# Designing an antibody Fv against neelaredoxin

The target is archaeal neelaredoxin: MVEFSLKGVNEAEKPEDMTDLEKKHTPVMHIPDNIKAGEPFSVKVNTGELLKHPNELTHYITWIALYDNQYTFLGMTTLTPVASSPKVRFTITLDEPTTLRAFSFCNLHGLWQGKKEVRF

The starting heavy chain (HC) and light chain (LC), each numbered sequentially: VH: QVQLVQSGAEVKKPGASVKVSCKASGYTFTSGDMHWVRQAPGQGLEWMGEINLGNGETNYNEKFNTRVTMTRDTSTSTVYMELSSLRSEDTAVYYCVLDVLGPDEGYQIYWGQGTTVTVSS VL: DIQLTQSPSFLSASVGDRVTITCSASTSVLNLEWYQQKPGKAPKLLIYTVNSLLSGVPSRFSGSGSGTEFTLTISSLQPEDFATYYCHQKFFDLSTFGQGTKLEIK

Predicted structure:
């Protein structure tokens, strides 16, 4: 069974029935319910929320990044193994609805994406 | 074999503080999260907060945020939960709960035996 | 703050019955767990991430649901299954338990 690829972006095959590997690597986003165009809001991102990811010197989440649906860069946090938890917060402003894309990079298991629709 | 052994029962007066310890054994203490959960007599479970064992980061339930402090001592493999300004409604059994990955990265969760804290005048 | 409401609060059933317990969340949650607790004992985790059975838990236990509505099912009740059951959720930096469902022998 193919579990992940070091090339390209990994993503859960069935979001409603993820594997343990997918649960550990999928960045999960939390946004407020009452987002308004032109007003700043928080996007909280946690990799390992569904199932804990290792956070060891040789195996950890190295960075988390946020983009919109058109791959507009919205921010990035680089992480230090052990000392930094893969839980980050971005403050952004949007003028129109989009799908947010969170990316998380595991030093052993590659690049992973989660998506979250933003409505207003 | 992972074991969590908690300190013994405590009887306290209102306004005092209590510090409950939880010693882990059979486990490398540098990974996972330790949670604290309490249960008042005849009541359900209440999450109080957590501490990351690798870096010491804490998250507290807002209900307890001004009264609870969680710390760890990696040299003794022990976590402490201190609850201040005790009230009679703080009478409960207090559990430490280890949330960790095993060597095969499988999900593992362990509960301590519980510590009874009684707050009465 | 996220609230979990279990239904029913009490349930009487016989050995061999199929039992269903519901957990409703005040907002959408992704990481829902089910615990079993017997009197005088620490709780035991049965199911993590909605529908994943913890190793060593009998296959008669199953979990399902999404969004705000979740279900624990025991397909054929055994004598050792009479206990109190709790749903539990994790949400970024917050964790919440439901109020519990006591399952009693009929």
């Amino acid at each position: 069974m193919v579990e992940f690829s070091l090339k390209g972006v990994n993503e859960a095959e069935k979001p409603e029935d993820m594997t343990d590997l997918e649960k550990k690597h999928t960045p999960v986003m939390h946004i407020p319910d009452n987002i308004k165009a032109g007003e700043p809001f928080s996007v909280k991102v946690n990799t390992g929320e569904l199932l804990k990811h290792p956070n060891e010197l040789t195996h950890y989440i190295t960075w988390i990044a946020l983009y919109d649906n058109q791959y507009t860069f919205l921010g990035m946090t680089t992480l230090t193994p052990v000392a930094s938890s893969p839980k980050v917060r971005f403050t952004i402003t949007l003028d129109e609805p989009t799908t947010l894309r969170a990316f998380s990079f595991c030093n052993l298991h590659g690049l992973w994406q989660g998506k979250k629709e933003v409505r207003f | 074999q992972v074991q969590l052994v908690q300190s013994g029962a405590e009887v306290k007066k209102p306004g005092a503080s209590v510090k409950v310890s939880c010693k882990a054994s059979g486990y490398t203490f540098t990974s996972g999260d330790m949670h604290w959960v309490r249960q008042a007599p005849g009541q359900g479970l209440e999450w109080m907060g957590e501490i990351n064992l690798g870096n010491g980061e804490t998250n507290y339930n807002e209900k307890f945020n001004t009264r609870v402090t969680m710390t760890r001592d990696t040299s003794t493999s022990t976590v402490y939960m201190e609850l201040s300004s005790l009230r009679s409604e703080d009478t409960a059994v207090y559990y430490c709960v280890l949330d960790v990955l095993g060597p095969d990265e499988g999900y593992q969760i362990y509960w301590g035996q519980g510590t009874t804290v009684t707050v009465s005048s | 703050d996220i609230q979990l409401t279990q239904s029913p609060s009490f349930l009487s059933a016989s050995v061999g019955d199929r039992v269903t317990i519901t957990c409703s969340a005040s907002t959408s949650v992704l990481n829902l767990e089910w615990y079993q607790q017997k009197p005088g004992k620490a709780p035991k985790l049965l199911i993590y991430t909605v529908n994943s059975l913890l190793s060593g838990v009998p296959s008669r236990f199953s979990g399902s649901g999404s969004g705000t509505e979740f279900t624990l099912t025991i397909s054929s009740l055994q004598p050792e299954d009479f206990a109190t059951y709790y749903c539990h959720q994790k949400f970024f930096d917050l964790s919440t338990f439901g109020q519990g469902t006591k399952l009693e022998i009929k």

All structures and effects described here are computed predictions, not measurements.

## 1. What happens when HC aspartate 99 goes to tryptophan and LC tyrosine 48 to asparagine?

Predicted binding is greatly reduced, so the starting design remains the template for further mutations. In it, HC Asp99 rests against target Lys52, while LC Tyr48 hydrogen-bonds to target Asp20 and touches Leu51. The mutant cannot be placed reliably on the target, so its contacts are unknown.

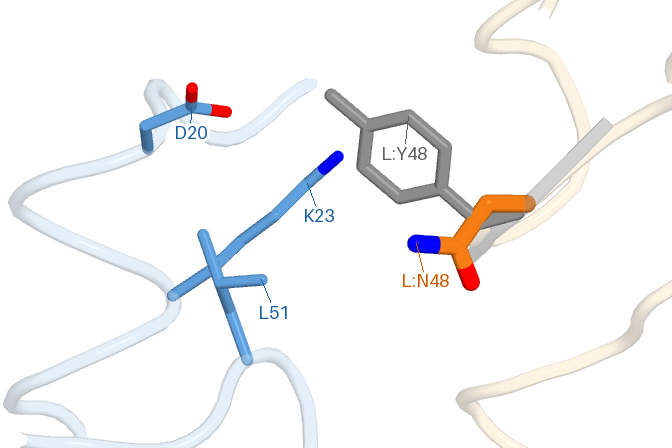
LC tyrosine 48 to asparagine near target Asp20, Lys23 and Leu51, with the old side chain gray, the new one orange and the target blue. Here and below, any dashes link polar atoms that lie close in one sampled model; a bond that most other predictions lack is treated as absent in the text.

## 2. What about HC glycine 54 to serine with LC phenylalanine 92 to histidine?

This design is predicted to bind more weakly. HC Ser54, like the glycine, only grazes target Val82. LC Phe92 lies against target His30, Lys44, Asn46 and Lys87, but the smaller, more polar histidine keeps only the first two. That may explain the decline, though the mutations are not tested separately.

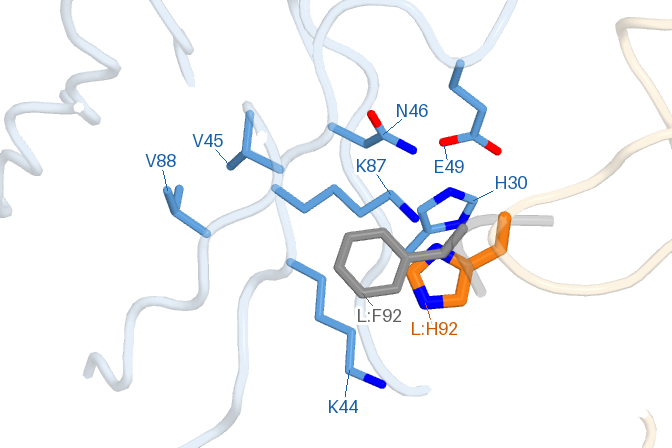
LC phenylalanine 92 to histidine among target His30, Lys44, Asn46 and Lys87.

## 3. How does HC asparagine 55 to leucine fare with HC glutamate 105 to aspartate?

Expect a weaker binder. Leucine in CDR-H2 touches target Ala83 through Ser85 but cannot reproduce the asparagine's hydrogen bonds there. In CDR-H3, the shorter aspartate loses the salt bridge to target Lys24 and the hydrogen bond to His59, and sits near the like charge of target Glu56. Either mutation could be responsible.

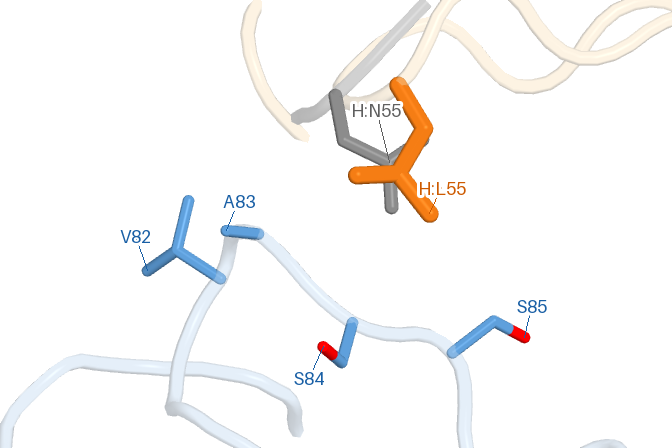
HC asparagine 55 to leucine beside target Val82, Ala83, Ser84 and Ser85.

## 4. What does LC aspartate 93 to isoleucine do?

It reduces predicted binding. The aspartate in CDR-L3 only brushes target Lys87, and isoleucine makes no lasting contact. Neighboring LC Phe92 also loses its backbone hydrogen bond to that lysine. A negative charge may suit this spot even without a close salt bridge.

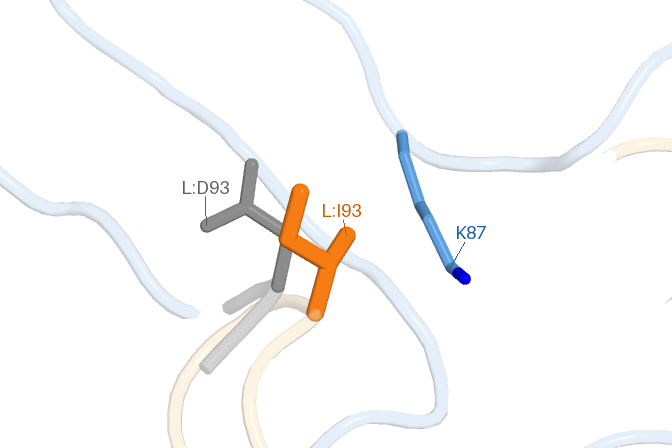
LC aspartate 93 to isoleucine near target Lys87.

## 5. What follows from LC phenylalanine 92 to tryptophan?

The mutant is predicted to bind more tightly and becomes the template. Tryptophan still lies against target His30, Lys44, Asn46 and Lys87, and now reaches Val45. Its broader ring probably covers these strands more fully, outweighing the loss of a backbone hydrogen bond to target Lys87.

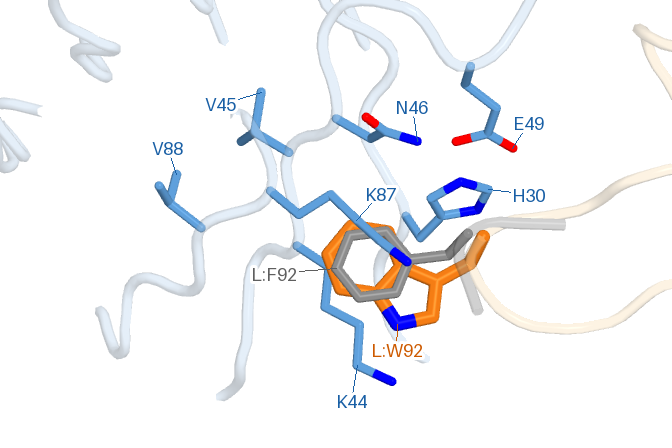
LC phenylalanine 92 to tryptophan with target His30, Lys44, Val45, Asn46 and Lys87.

## 6. And LC tryptophan 92 to glutamate?

Predicted binding is reduced, so tryptophan stays. Glutamate might seem a match for the nearby lysines, yet it only skims target His30, Lys44 and Glu49. This patch appears to favor a broad ring over a complementary charge.

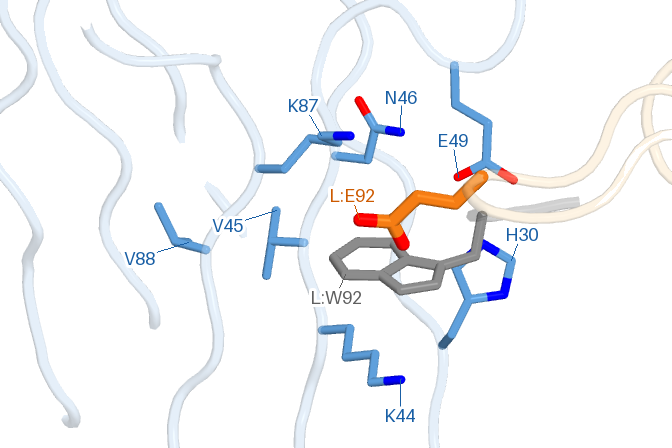
LC tryptophan 92 to glutamate near target His30, Lys44 and Glu49.

## 7. What comes of HC glycine 32 to arginine, HC aspartate 99 to asparagine and LC leucine 30 to proline?

The result is expected to be a much weaker binder. Both HC positions lose their light contact with target Lys52, while LC Pro30 touches target Leu50 as leucine did. Adding a positive charge and removing a negative one near a lysine is plausibly unfavorable, although the proline could also distort CDR-L1.

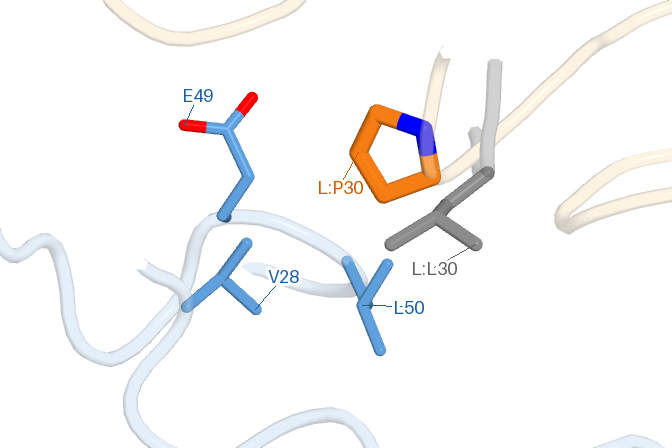
LC leucine 30 to proline beside target Val28, Glu49 and Leu50.

## 8. How about LC valine 50 to isoleucine with LC phenylalanine 91 to tyrosine?

Predicted binding is improved, and both mutations enter the template. LC position 50 has no persistent target contact before or after, and LC Tyr91 meets target His30 just as phenylalanine did. These contacts do not explain the gain.

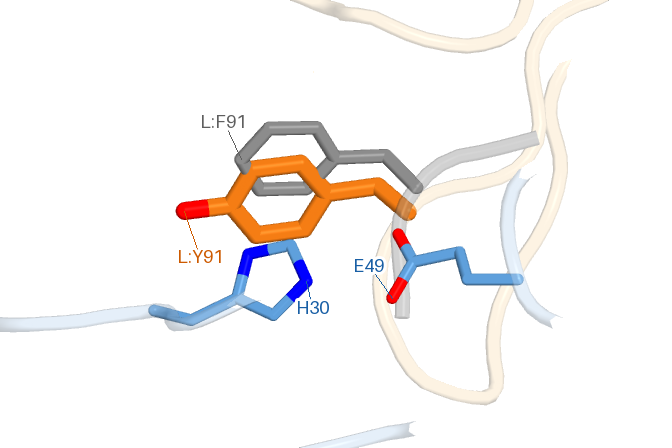
LC phenylalanine 91 to tyrosine near target His30 and Glu49.

## 9. What is the effect of HC aspartate 99 to tyrosine?

This variant is predicted to bind far more weakly. In the template, the aspartate forms a salt bridge with target Lys52. Tyrosine does not engage the target, and HC Leu101 loses touch with that lysine too. Together with steps 1 and 7, this suggests a need for a small acidic side chain.

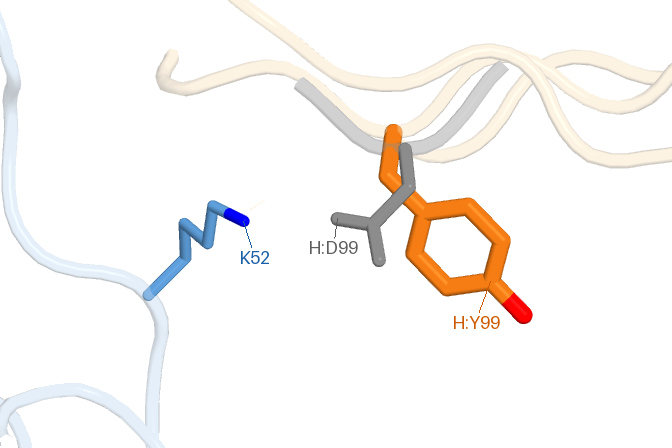
HC aspartate 99 to tyrosine near target Lys52.

## 10. What if HC valine 100, LC tryptophan 92 and LC aspartate 93 all go to glutamate?

Predicted binding drops sharply. LC Glu93 gains a salt bridge to target Lys87, but LC Glu92 keeps none of the tryptophan's contacts, and HC Glu100 loses the valine's faint contact with target Lys52. Step 6 suggests that losing the ring accounts for part of the drop.

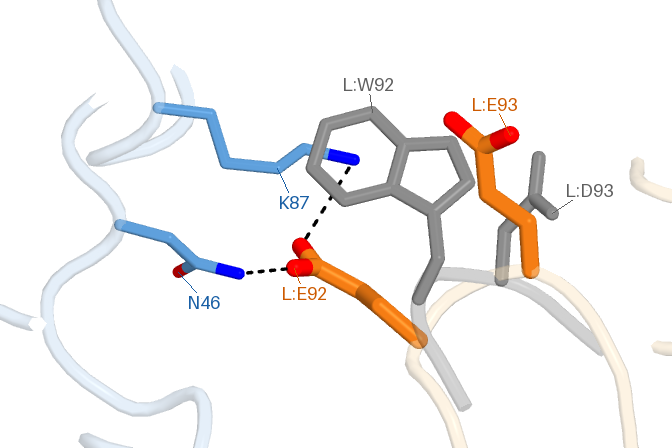
LC tryptophan 92 and aspartate 93 to glutamate near target Asn46 and Lys87, with the old binder laid onto the new pose.

## 11. Where does LC threonine 49 to tyrosine lead?

It leads to a weaker predicted binder. Both side chains touch target Lys23 and Leu50, but only threonine hydrogen-bonds to the Leu50 backbone. A hydroxyl held close to the CDR-L2 main chain probably fits better than one at the end of a ring.

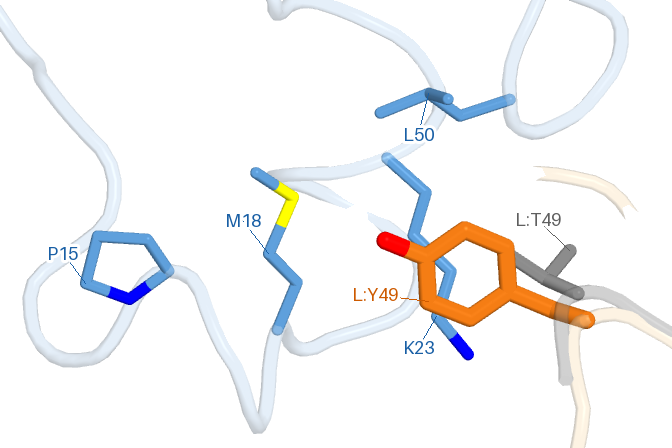
LC threonine 49 to tyrosine beside target Lys23 and Leu50.

## 12. What about HC aspartate 104 to glycine, glycine 106 to glutamate and tyrosine 107 to leucine?

The trio is predicted to bind more tightly and is carried into the template. HC positions 104 and 106 make no sustained target contact in either form, and HC Leu107 takes over the tyrosine's nonpolar contact with target Leu51. Elsewhere, LC Tyr91 gains a hydrogen bond to target His30. CDR-H3 may settle differently, but no single mutation can be credited.

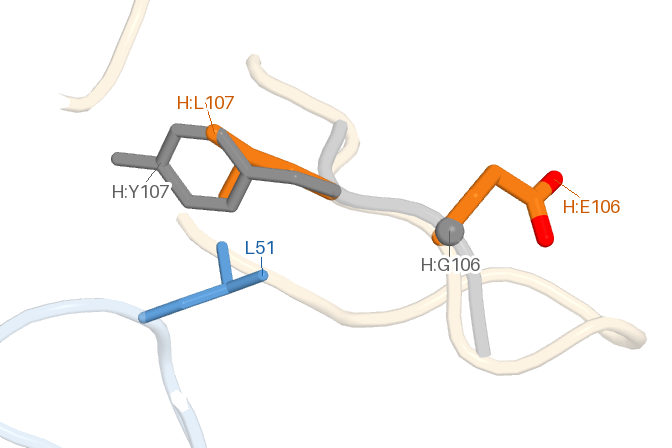
HC tyrosine 107 to leucine and glycine 106 to glutamate, shown with target Leu51.

## 13. How does LC tyrosine 48 to asparagine fare by itself?

It is expected to be a weaker binder. This framework tyrosine hydrogen-bonds to target Asp20 and lies against both Asp20 and Leu51. Asparagine only grazes Leu51, apparently too short to bridge the two.

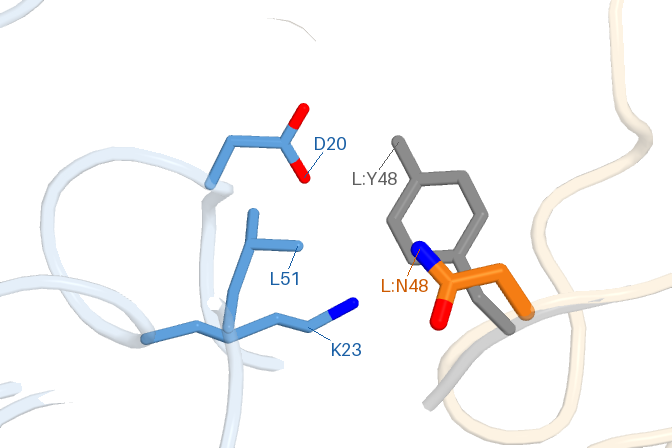
LC tyrosine 48 to asparagine near target Asp20, Lys23 and Leu51.

## 14. What do LC tyrosine 48 to proline and LC tyrosine 91 to methionine do together?

They greatly reduce predicted binding. Proline loses the contacts with target Asp20 and Leu51, while methionine still touches target His30 but without the hydrogen bond. Both losses may contribute, and proline could also strain the framework.

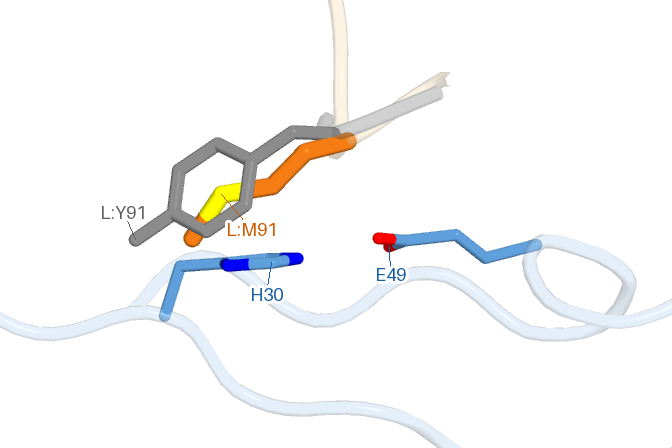
LC tyrosine 91 to methionine near target His30 and Glu49.

## 15. What happens with LC aspartate 93 to serine?

The design is predicted to bind more weakly. Serine forms a hydrogen bond to target Lys87, which aspartate only brushes, so the local contact does not explain the decline. As with isoleucine in step 4, the missing negative charge may be what matters.

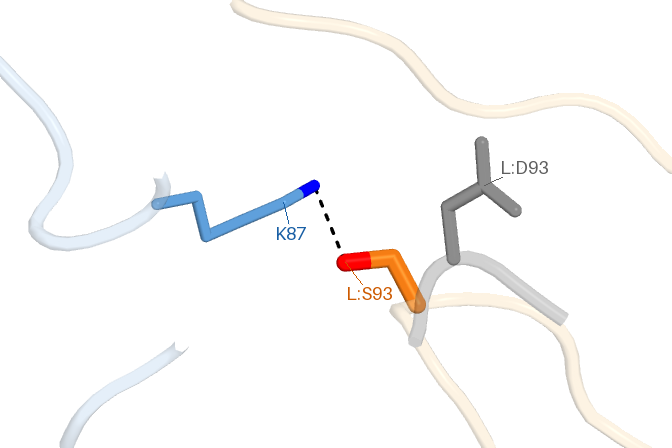
LC aspartate 93 to serine beside target Lys87.

## 16. How do HC glycine 54 to leucine, leucine 101 to tyrosine and glutamate 105 to histidine combine?

They give a much weaker predicted binder. HC Leu54 sits more firmly against target Val82, but neighboring HC Asn55 loses its hydrogen bond to target Ser85. HC Tyr101 trades nonpolar contacts with target Lys52 and Pro54 for contact with Lys24 and a hydrogen bond to the Lys52 backbone. HC His105 gives up the glutamate's hold on target Pro54 and His59, and only skims Lys24. The added bulk may disturb both loops.

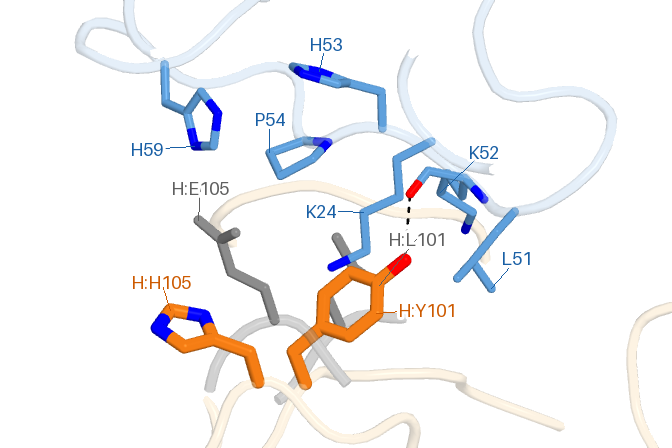
HC leucine 101 to tyrosine and glutamate 105 to histidine among target Lys24, Lys52, Pro54 and His59.

## What does this target want from a binder?

The best design is the template from step 12, predicted to bind far more tightly than the start: VH: QVQLVQSGAEVKKPGASVKVSCKASGYTFTSGDMHWVRQAPGQGLEWMGEINLGNGETNYNEKFNTRVTMTRDTSTSTVYMELSSLRSEDTAVYYCVLDVLGPGEELQIYWGQGTTVTVSS VL: DIQLTQSPSFLSASVGDRVTITCSASTSVLNLEWYQQKPGKAPKLLIYTINSLLSGVPSRFSGSGSGTEFTLTISSLQPEDFATYYCHQKYWDLSTFGQGTKLEIK

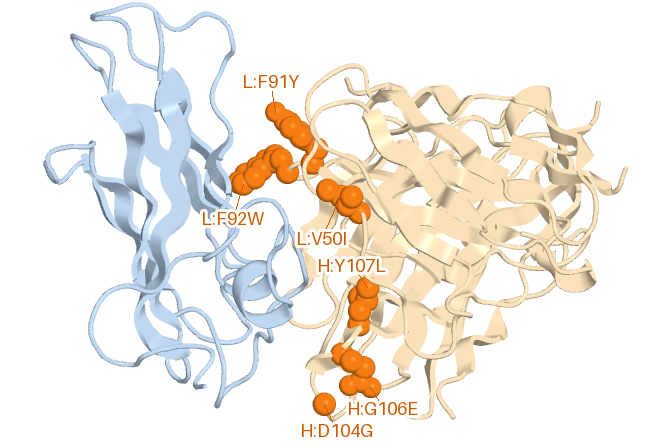
The final complex, with the target pale blue, the binder pale orange and side chains that differ from the start as orange spheres.

This design carries HC Gly104, Glu106 and Leu107, and LC Ile50, Tyr91 and Trp92. Only the tryptophan's benefit is isolated.

In the LC, the predictions favor a large aromatic ring at 92 across target His30, Lys44, Val45, Asn46 and Lys87. They also favor tyrosine at 48 bridging target Asp20 and Leu51, a short hydroxyl side chain at 49 beside target Leu50, and aspartate at 93 near target Lys87. LC Tyr91 meets target His30, and LC Asn31 bonds to the target Glu49 backbone.

In the HC, they favor aspartate at 99 beside target Lys52, which also pairs with the untested HC Asp33. On less direct evidence, they support HC Asn55 for hydrogen bonds to target Val82 and Ser85, HC Glu105 for target Lys24 and His59, and leucines at HC 101 and 107 against the target loop from Leu51 to Pro54.

The predictions argue against bulky neutral residues at HC 99, shrinking the rings at LC 48 or 92, a ring at LC 49, and removing the charge at LC 93.